The target was a sialate O-acetylesterase domain-containing protein from Mesangiospermae.

Target sequence: MLLPRLPVLFLLVASAGRLFFRDARADVPPSNKVVFVLAGQSNMAGRGGVTGARWDGVVPPDSAPSPSVLRLTADLRWEEAREPLHQGIDVGGGNRAVGVGPGMAFANAVLRSGRLDGAAVGLVPCAVGGTRMAEWGKGSELYGDMVRRARVAVETGGRIGAVLWYQGESDTVRWADANSYGRRMAMLVRDLRADLAMPHLLLIQVGLASGLGQYTEVVREAQKGLRLHNVRFVDAMGLPFQDGHLHLNTQAQVQLGHMLAQSYLDYGHAHSRTRAPWWLQIMLACCFVFL

Starting minibinder sequence: MSIDDELIDALMDLVLETDLEEEDRTYVELFEVFLSMYAKLNKKQKKFIFKEMMEKSPEEVEELRQIYKKYKSEEALEFFNEWIKESENL

Predicted structure:
Amino acid sequence: MLLPRLPVLFLLVASAGRLFFRDARADVPPSNKVVFVLAGQSNMAGRGGVTGARWDGVVPPDSAPSPSVLRLTADLRWEEAREPLHQGIDVGGGNRAVGVGPGMAFANAVLRSGRLDGAAVGLVPCAVGGTRMAEWGKGSELYGDMVRRARVAVETGGRIGAVLWYQGESDTVRWADANSYGRRMAMLVRDLRADLAMPHLLLIQVGLASGLGQYTEVVREAQKGLRLHNVRFVDAMGLPFQDGHLHLNTQAQVQLGHMLAQSYLDYGHAHSRTRAPWWLQIMLACCFVFL
Amino acid sequence: MSIDDELIDALMDLVLETDLEEEDRTYVELFEVFLSMYAKLNKKQKKFIFKEMMEKSPEEVEELRQIYKKYKSEEALEFFNEWIKESENL
Repeated sequence: MLLPRLPVLFLLVASAGRLFFRDARADVPPSNKVVFVLAGQSNMAGRGGVTGARWDGVVPPDSAPSPSVLRLTADLRWEEAREPLHQGIDVGGGNRAVGVGPGMAFANAVLRSGRLDGAAVGLVPCAVGGTRMAEWGKGSELYGDMVRRARVAVETGGRIGAVLWYQGESDTVRWADANSYGRRMAMLVRDLRADLAMPHLLLIQVGLASGLGQYTEVVREAQKGLRLHNVRFVDAMGLPFQDGHLHLNTQAQVQLGHMLAQSYLDYGHAHSRTRAPWWLQIMLACCFVFL
Repeated sequence: MSIDDELIDALMDLVLETDLEEEDRTYVELFEVFLSMYAKLNKKQKKFIFKEMMEKSPEEVEELRQIYKKYKSEEALEFFNEWIKESENL
């Protein structure tokens, strides 16, 4: 990188900094936080401990609330995070009861690692049960809500550490959905990176433990075979279910949270620097300022 | 379908269908993100961005063309050259 380009880099950094540090009238959020977007369908939202329309109320120690872990509510306010994180968020599923998901176990594991030293964790629940990948495409309400919530989450300071994505059980029923899954996921990642002005945004994709139809392995192979920059894979196959063969139980959700945390922390060790061309980062920042 | 969109689709095909080396894959993916933002700009904004890109980073832009040649992506190369030509005429 050449020194004569510093004035352009300075202007772009100053503009980007202004966009990320708007003063919000939030009640309590710390400005020093790492934000994680929790997106996908029912297994991300959490059905641990749910039987029928009722959650059993069991919160394991690793999923317990912490004063350093906050949740963005449906009303875009910060509050102390607690399971079920998707209460008031996952309202479109056939069963409206939500239970333990991976989010609190993930957040607590990341905090206990000591890698955030002084930063809080901000969780942004976005998952909605029973949704197909096509319903998450740019221009959809689900996509728009996710982007809006992610932007709001960092208006008071902080940064997005990753998007955690667990979805695809609904795409196992129809061939067209399963066969297009890999491309739709790649489009989603590209669009998120553009719309959030984060060309290196980390996404951790969970491989299906279960499916609703005959194309479960087709979707799983698309997930495993997706080779994208800063997209990681965590396999939920083999984790135990709550009932039937669809939704993970509470213990499985805690274990998934730990697996996601390990993936995030391993990424931090191995990929703390990017080798992206500086000119592309500058041009991206300029485009973001205009848009 | 605009040339911006045609190039974006060709680059997505390249990324998904070809075993790119990690650095080359990253470069193409980041350019694709740039194109998705660039495609939404108006004519004056595109002219400004394209001019800055070509003046400040001509050798790095040429490296994209070399990647398309390296992996024999005739579609990406064709649409990239067309995108350059169209953007020069803004």

All structures and binding outcomes described here were computed predictions, not measurements.

The first candidate carried leucine in place of Glu23 and threonine in place of Glu32, both in binder helix 2. Glu23 had grazed target Arg275, and Glu32 had formed a salt bridge with target Arg190. This form was predicted to perform far worse than the parent sequence and was discarded. It yielded no reliable model of the complex, and this result alone could not separate the two replacements.

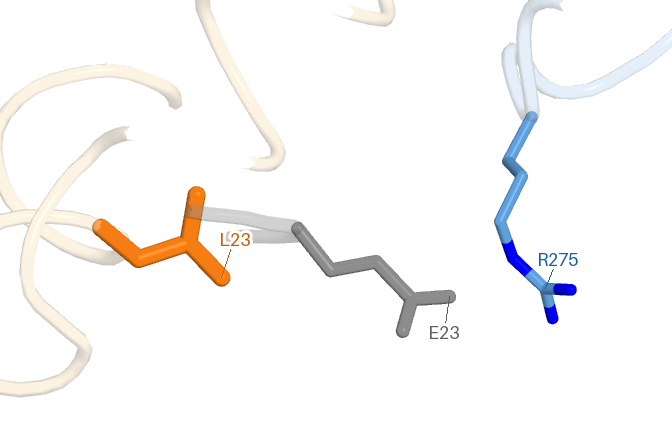
Leucine in place of Glu23, overlaid on the parent pose near target Arg275, with the old side chain gray, the new one orange and target residues blue. Each close-up shows one of several predicted models, with close polar atoms joined by dashes; a bond that most other predictions lack is treated as absent in the text.

The next candidate had aspartate in place of Glu32, shortening the acidic partner of target Arg190. Predicted affinity declined sharply, and the parent sequence was kept. No dependable binding geometry emerged. A carboxylate held closer to the backbone may have suited this helical site poorly.

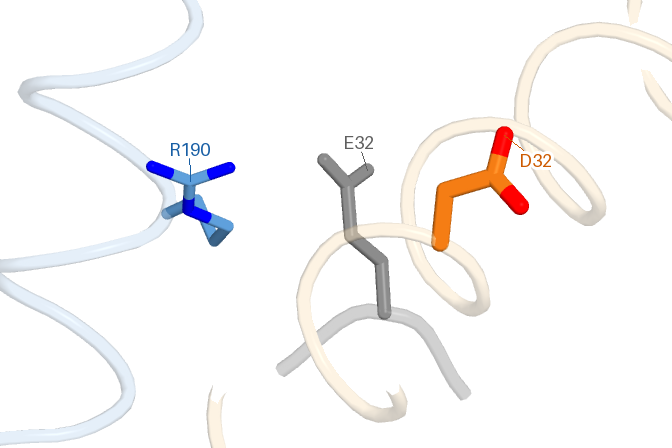
Aspartate in place of Glu32, overlaid on the parent pose beside target Arg190.

Threonine in place of Glu32 was then tested alone, removing the charge that had paired with target Arg190. This binder was predicted to bind far more tightly and became the parent sequence. Thr32 still lay against Arg190, while binder Phe34 gained target Trp279, binder Met37 gained target Met283 and Leu284, and some other contacts lapsed. The salt bridge was thus dispensable, and a small neutral residue may have let helix 2 settle more favorably. The comparison also implicated Leu23 in the first candidate's decline, at least alongside Thr32.

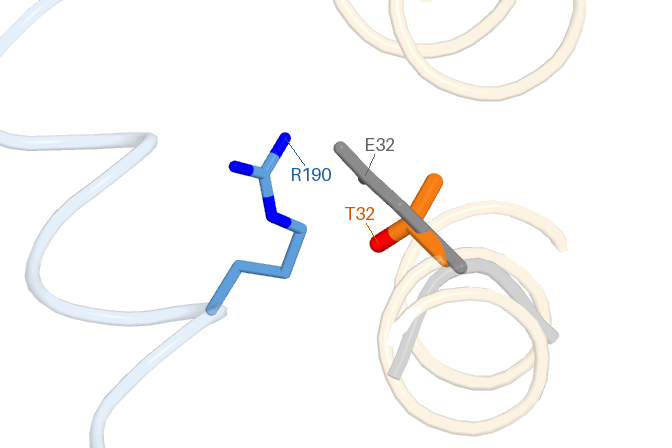
Threonine in place of Glu32, beside target Arg190.

Isoleucine in place of Met37 altered a helix 2 residue nestled among target Ala194, Met283, Leu284 and Cys287. Against the parent sequence, it was expected to lose heavily on binding and was dropped. The binder could not be placed with confidence. This hydrophobic patch probably accommodated flexible methionine better than a shorter, β-branched side chain.

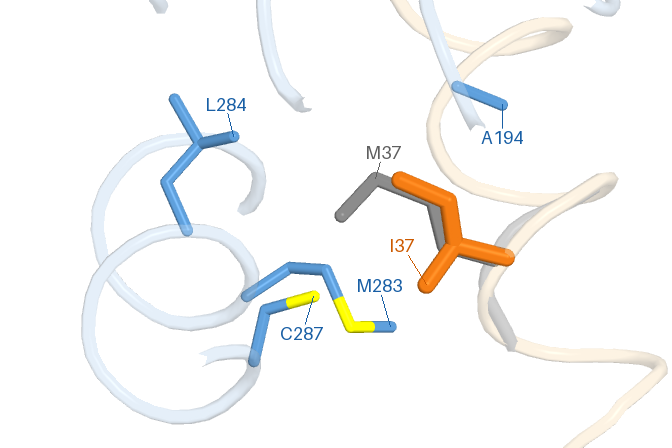
Isoleucine in place of Met37, overlaid on the parent pose among target Ala194, Met283, Leu284 and Cys287.

In binder helix 1, glutamate in place of Met12 put a charge where methionine had touched target Ala186 and Arg190. This form performed worse than the parent sequence in the prediction and was not kept. Glu12 formed a salt bridge with Arg190 but left Ala186. Elsewhere, binder Glu17 paired with target Arg183, and binder Phe48 lost target Phe290. The added ion pairs apparently did not compensate for the lost nonpolar contact.

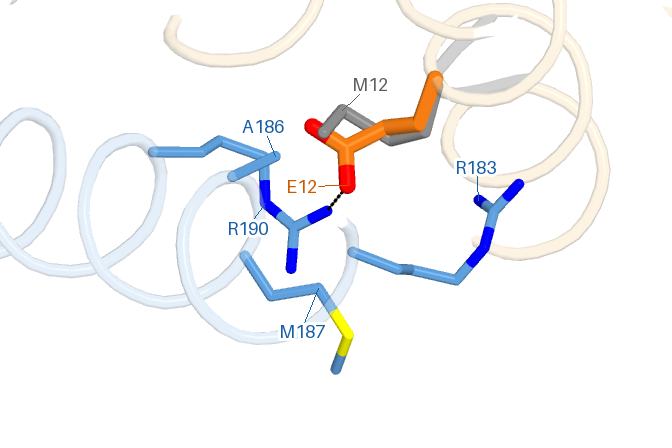
Glutamate in place of Met12, with target Arg183, Ala186, Met187 and Arg190.

Leucine in place of Met53 (helix 3) was combined with tryptophan in place of Val61 (helix 4). Met53 had rested against target Trp279, which Val61 had only brushed. Computed affinity declined steeply, and neither replacement was retained. Both new residues contacted Trp279, and Leu53 also reached target Met283, but binder Phe48 and Ile49 lost target Cys286 and Met283, respectively. Added bulk may have displaced helix 3, although neither replacement could be blamed individually.

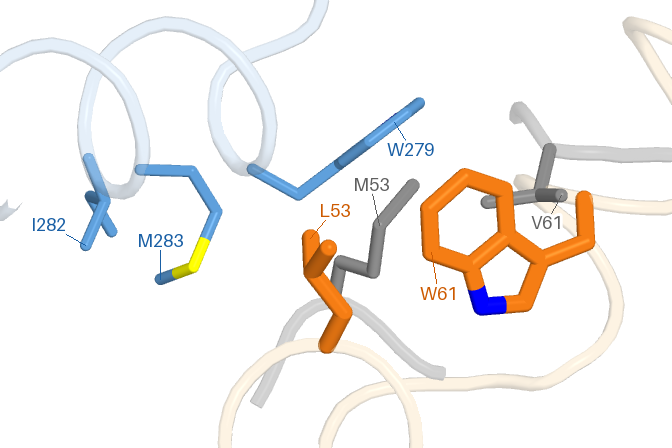
Leucine in place of Met53 and tryptophan in place of Val61, with target Trp279, Ile282 and Met283.

Histidine in place of Lys56 changed a helix 3 residue that had leaned on target Ile282. The candidate was predicted to bind more tightly and became the parent sequence. His56 made only glancing contact with target Trp278 and Ile282, so the contacts did not explain the gain.

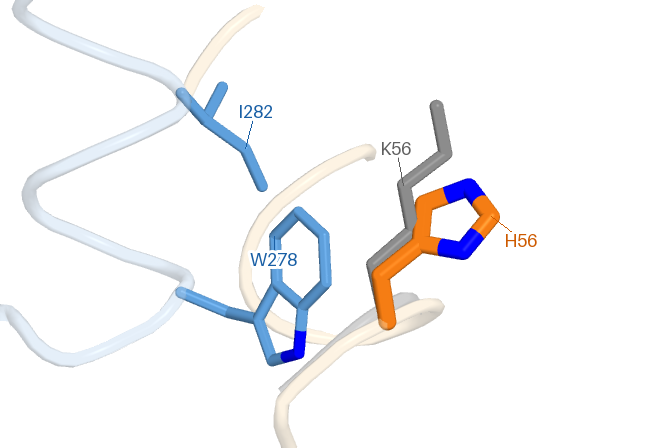
Histidine in place of Lys56, near target Trp278 and Ile282.

Phenylalanine in place of Tyr27 removed the hydroxyl from a helix 2 residue that had contacted target Pro277 and Trp279 and hydrogen-bonded to the latter. The predicted result was a likely tie with the parent sequence, which was retained. Phe27 kept both ring contacts without the hydrogen bond. Binder Leu30 gained contact with the same two residues, and binder Lys40 lost its salt bridge to target Asp195. The ring seemed to matter more than the hydroxyl.

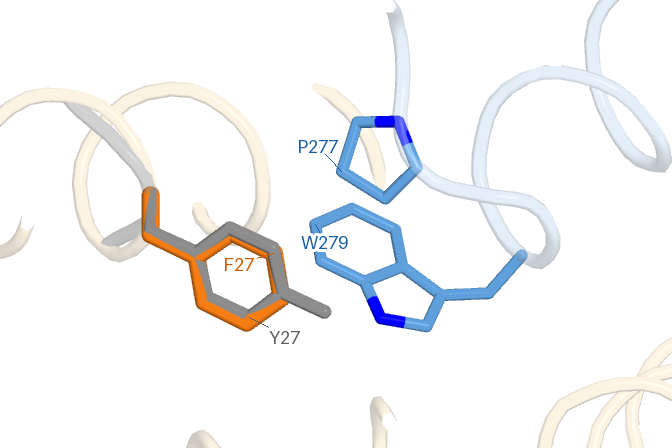
Phenylalanine in place of Tyr27, with target Pro277 and Trp279.

Leucine in place of Met12 offered a different hydrophobic side chain to target Ala186 and Arg190, methionine's partners. This form was predicted to perform far worse than the parent sequence and was set aside. No reliable bound arrangement was found. Together with the glutamate result, this suggested that the site favored a side chain both nonpolar and unbranched.

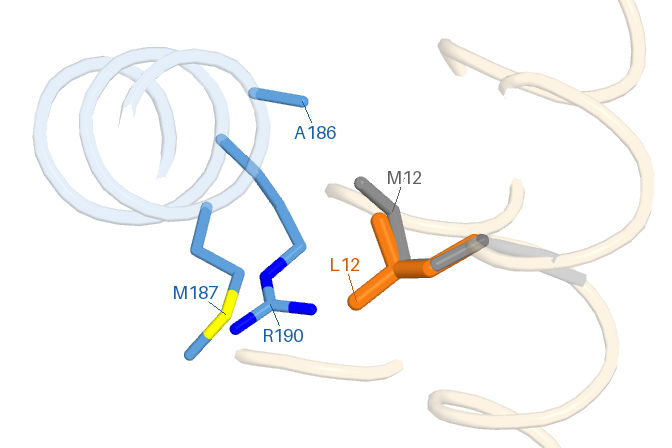
Leucine in place of Met12, overlaid on the parent pose near target Ala186, Met187 and Arg190.

Asparagine in place of Ser87 changed a helix 5 residue with no persistent target contact. Modelled affinity held steady, and the parent sequence stayed unchanged. Asn87 likewise made no lasting contact, consistent with a polar exchange away from the interface.

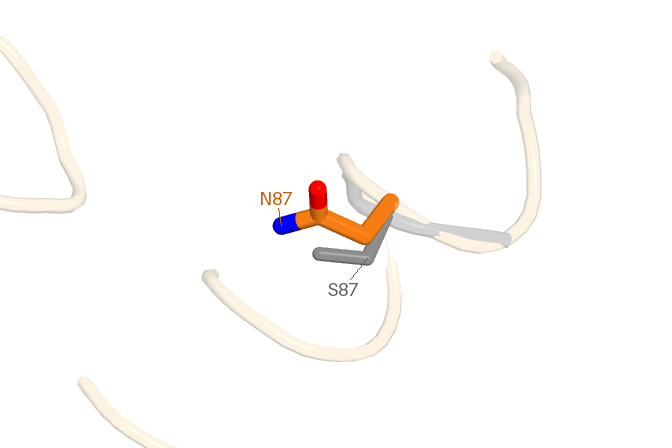
Asparagine in place of Ser87, with no target residue close enough to be drawn.

Isoleucine in place of Thr26 enlarged a helix 2 residue lying against His229 in a target loop. This binder was predicted to bind far more loosely and was not carried forward. The complex was too uncertain for new contacts to be assigned. The larger, nonpolar side chain apparently fitted poorly with its neighbors in this parent sequence.

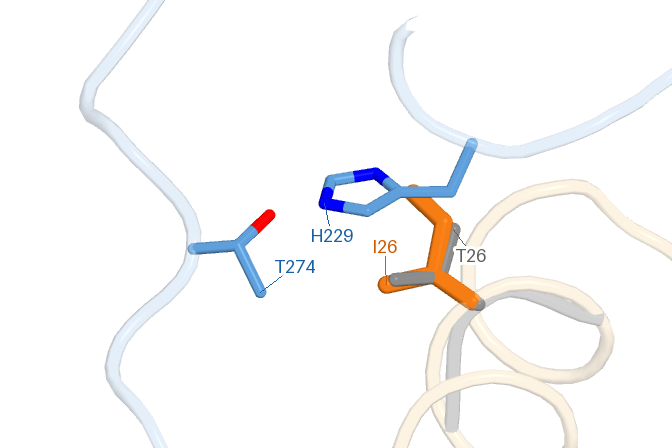
Isoleucine in place of Thr26, overlaid on the parent pose near target His229 and Thr274.

Another helix 2 candidate carried phenylalanine in place of Glu29. The glutamate had formed a salt bridge with target Arg193, touched target Leu228 and His229, and hydrogen-bonded to the His229 backbone. The replacement was expected to lose to the parent sequence by a wide margin and was rejected. No credible binding mode remained, probably because a bulky ring could supply neither polar interaction.

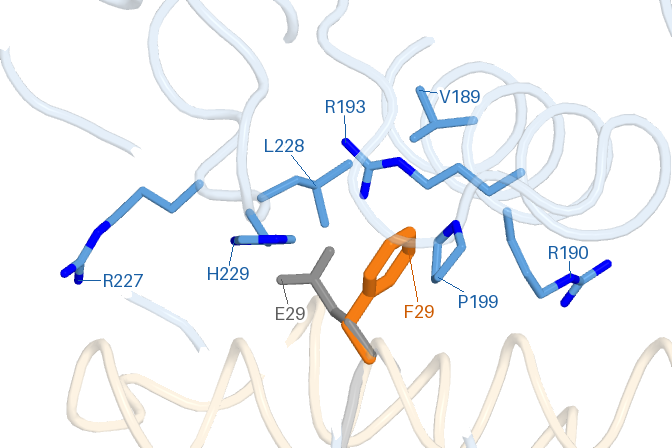
Phenylalanine in place of Glu29, overlaid on the parent pose among target residues including Arg193, Leu228 and His229.

Arginine in place of Leu30 brought a positive charge to a helix 2 position that had contacted target Pro199, His200 and Leu280. In the prediction, this form performed far worse than the parent sequence and was discarded. Arg30 hydrogen-bonded to target His200 and Thr274 and still touched Leu280, but lost Pro199. The new bonds may not have repaid the cost of confining a long, cationic side chain there.

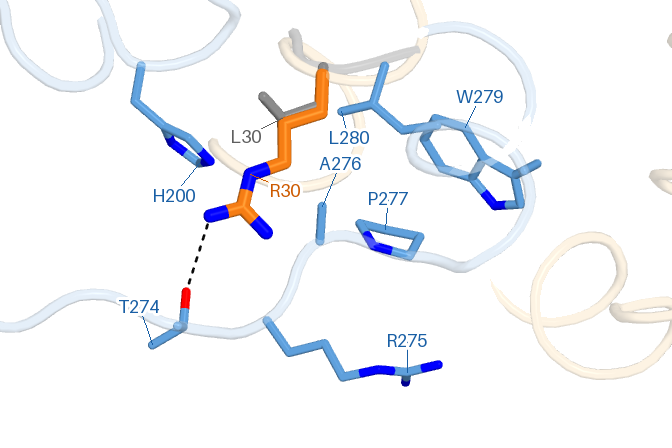
Arginine in place of Leu30, with target residues including His200, Thr274 and Leu280.

Tyrosine in place of Leu16 (helix 1) was paired with methionine in place of Glu60 (helix 4). Leu16 had touched target Arg183 and Ala186, while Glu60 had contacted target Pro277 and Trp278 and hydrogen-bonded to the Trp278 backbone. Predicted affinity fell sharply, and both replacements were dropped. Tyr16 met target Gly182, Arg183 and Leu226, whereas Met60 found no stable partner. Binder Phe31 and Phe34 lost target Trp279, and binder Tyr27 lost its hydrogen bond to it, although helix 2 gained contacts elsewhere. Loosening around the two target tryptophans was a plausible cause, but could not be traced to either replacement alone.

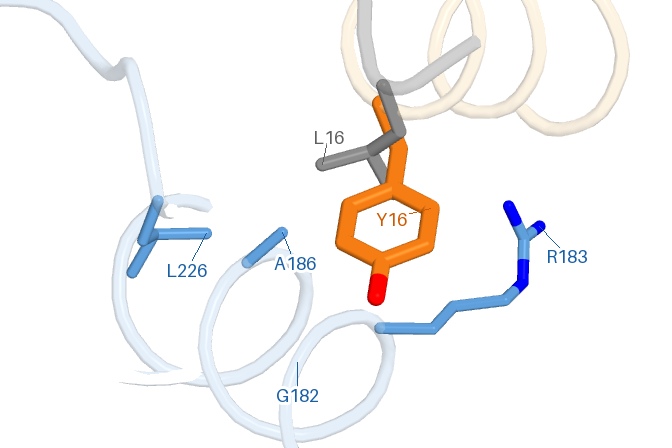
Tyrosine in place of Leu16, with target Gly182, Arg183, Ala186 and Leu226.

Valine in place of Phe34 shrank a helix 2 residue that had rested on target Trp279 and Met283. The candidate was predicted to bind far more loosely, so Phe34 stayed. Modelling gave no trustworthy complex. Valine was probably too short to cover the hydrophobic surface reached by the ring.

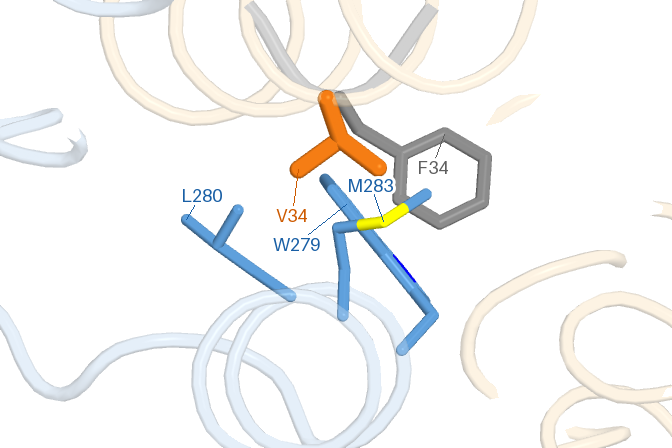
Valine in place of Phe34, overlaid on the parent pose near target Trp279, Leu280 and Met283.

Isoleucine in place of Thr26 was next combined with glutamate in place of Leu30, one helical turn away. Thr26 had contacted target His229, and Leu30 had contacted target Pro199, His200 and Leu280. The pair was predicted to win on binding, and this candidate became the parent sequence. Ile26 kept the His229 contact, while Glu30 hydrogen-bonded to His200 and lay against target Pro277 and Leu280. Binder Arg25 lost its hydrogen bond to the backbone of target Arg227. Since Ile26 alone had been strongly unfavorable, Glu30 evidently rescued it, perhaps because an acidic partner suited His200. Glu30 was not tested alone, so any benefit from Ile26 remained unknown.

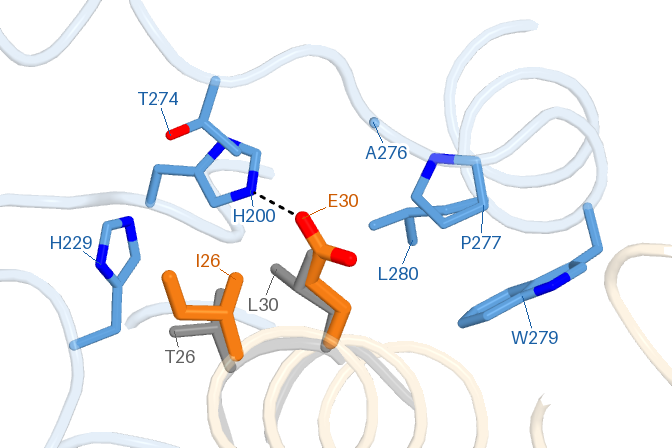
Glutamate in place of Leu30 and isoleucine in place of Thr26, with target residues including His200, His229, Pro277 and Leu280.

Tyrosine in place of Ile8 enlarged a helix 1 residue that had touched target Arg190. This form was predicted to perform worse than the parent sequence and was not kept. Tyr8 reached target Met187 as well as Arg190, and binder Asp9 gained a salt bridge with target Arg183. Arg190 gained contact with binder Ser36 but lost binder Thr32, suggesting that the ring disturbed a favorable arrangement around the arginine.

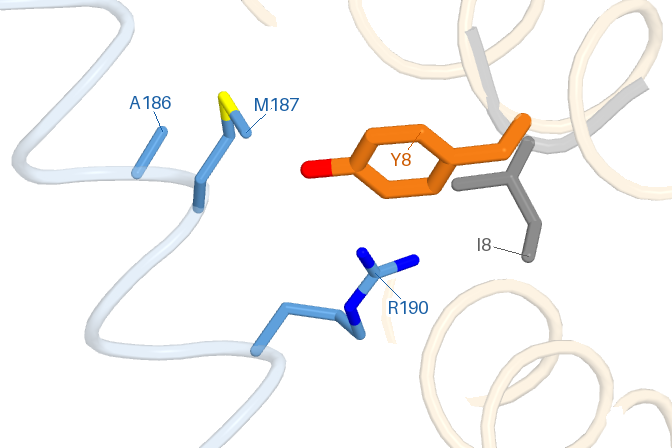
Tyrosine in place of Ile8, with target Ala186, Met187 and Arg190.

The best design carried isoleucine in place of Thr26, glutamate in place of Leu30, threonine in place of Glu32 and histidine in place of Lys56. Its interface was modelled with confidence, and its predicted binding was far better than that of the starting design.

Final sequence: MSIDDELIDALMDLVLETDLEEEDRIYVEEFTVFLSMYAKLNKKQKKFIFKEMMEHSPEEVEELRQIYKKYKSEEALEFFNEWIKESENL

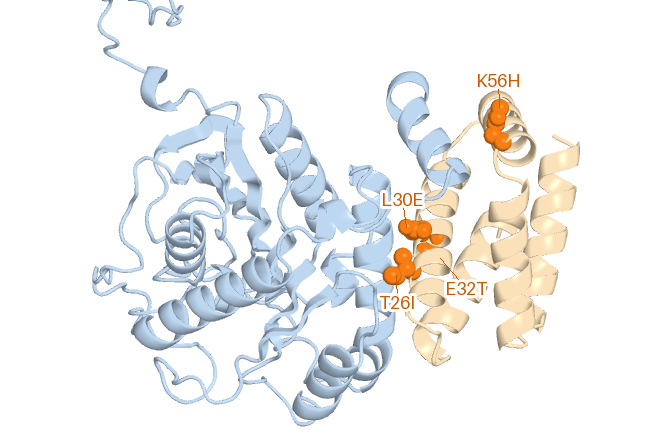
The final complex, with the target pale blue, the binder pale orange and side chains that differ from the start as orange spheres.

Overall, the predictions favored an interface centered on binder helix 2. Its polar contacts called for Glu29 against target Arg193 and the His229 backbone, and Glu30, accompanied by Ile26, against target His200. Small, neutral Thr32 was preferred to either acidic residue beside target Arg190. The target's hydrophobic helix around Trp279, Met283 and Leu284 was well served by either aromatic ring tried at binder position 27, a large ring at 34 and flexible methionine at 37. On the binder's flanks, the predictions favored keeping Ile8 and Met12 and having histidine at 56.

The predictions disfavored the branched replacements at binder positions 12, 34 and 37, aromatic rings at 8 and 29, arginine at 30, and Ile26 without Glu30. They also argued against Leu23 alongside Thr32, and against the paired replacements at 53 and 61 and at 16 and 60. Additional salt bridges or hydrogen bonds did not by themselves ensure better predicted binding, which appeared to depend as much on side-chain shape and on neighboring residues.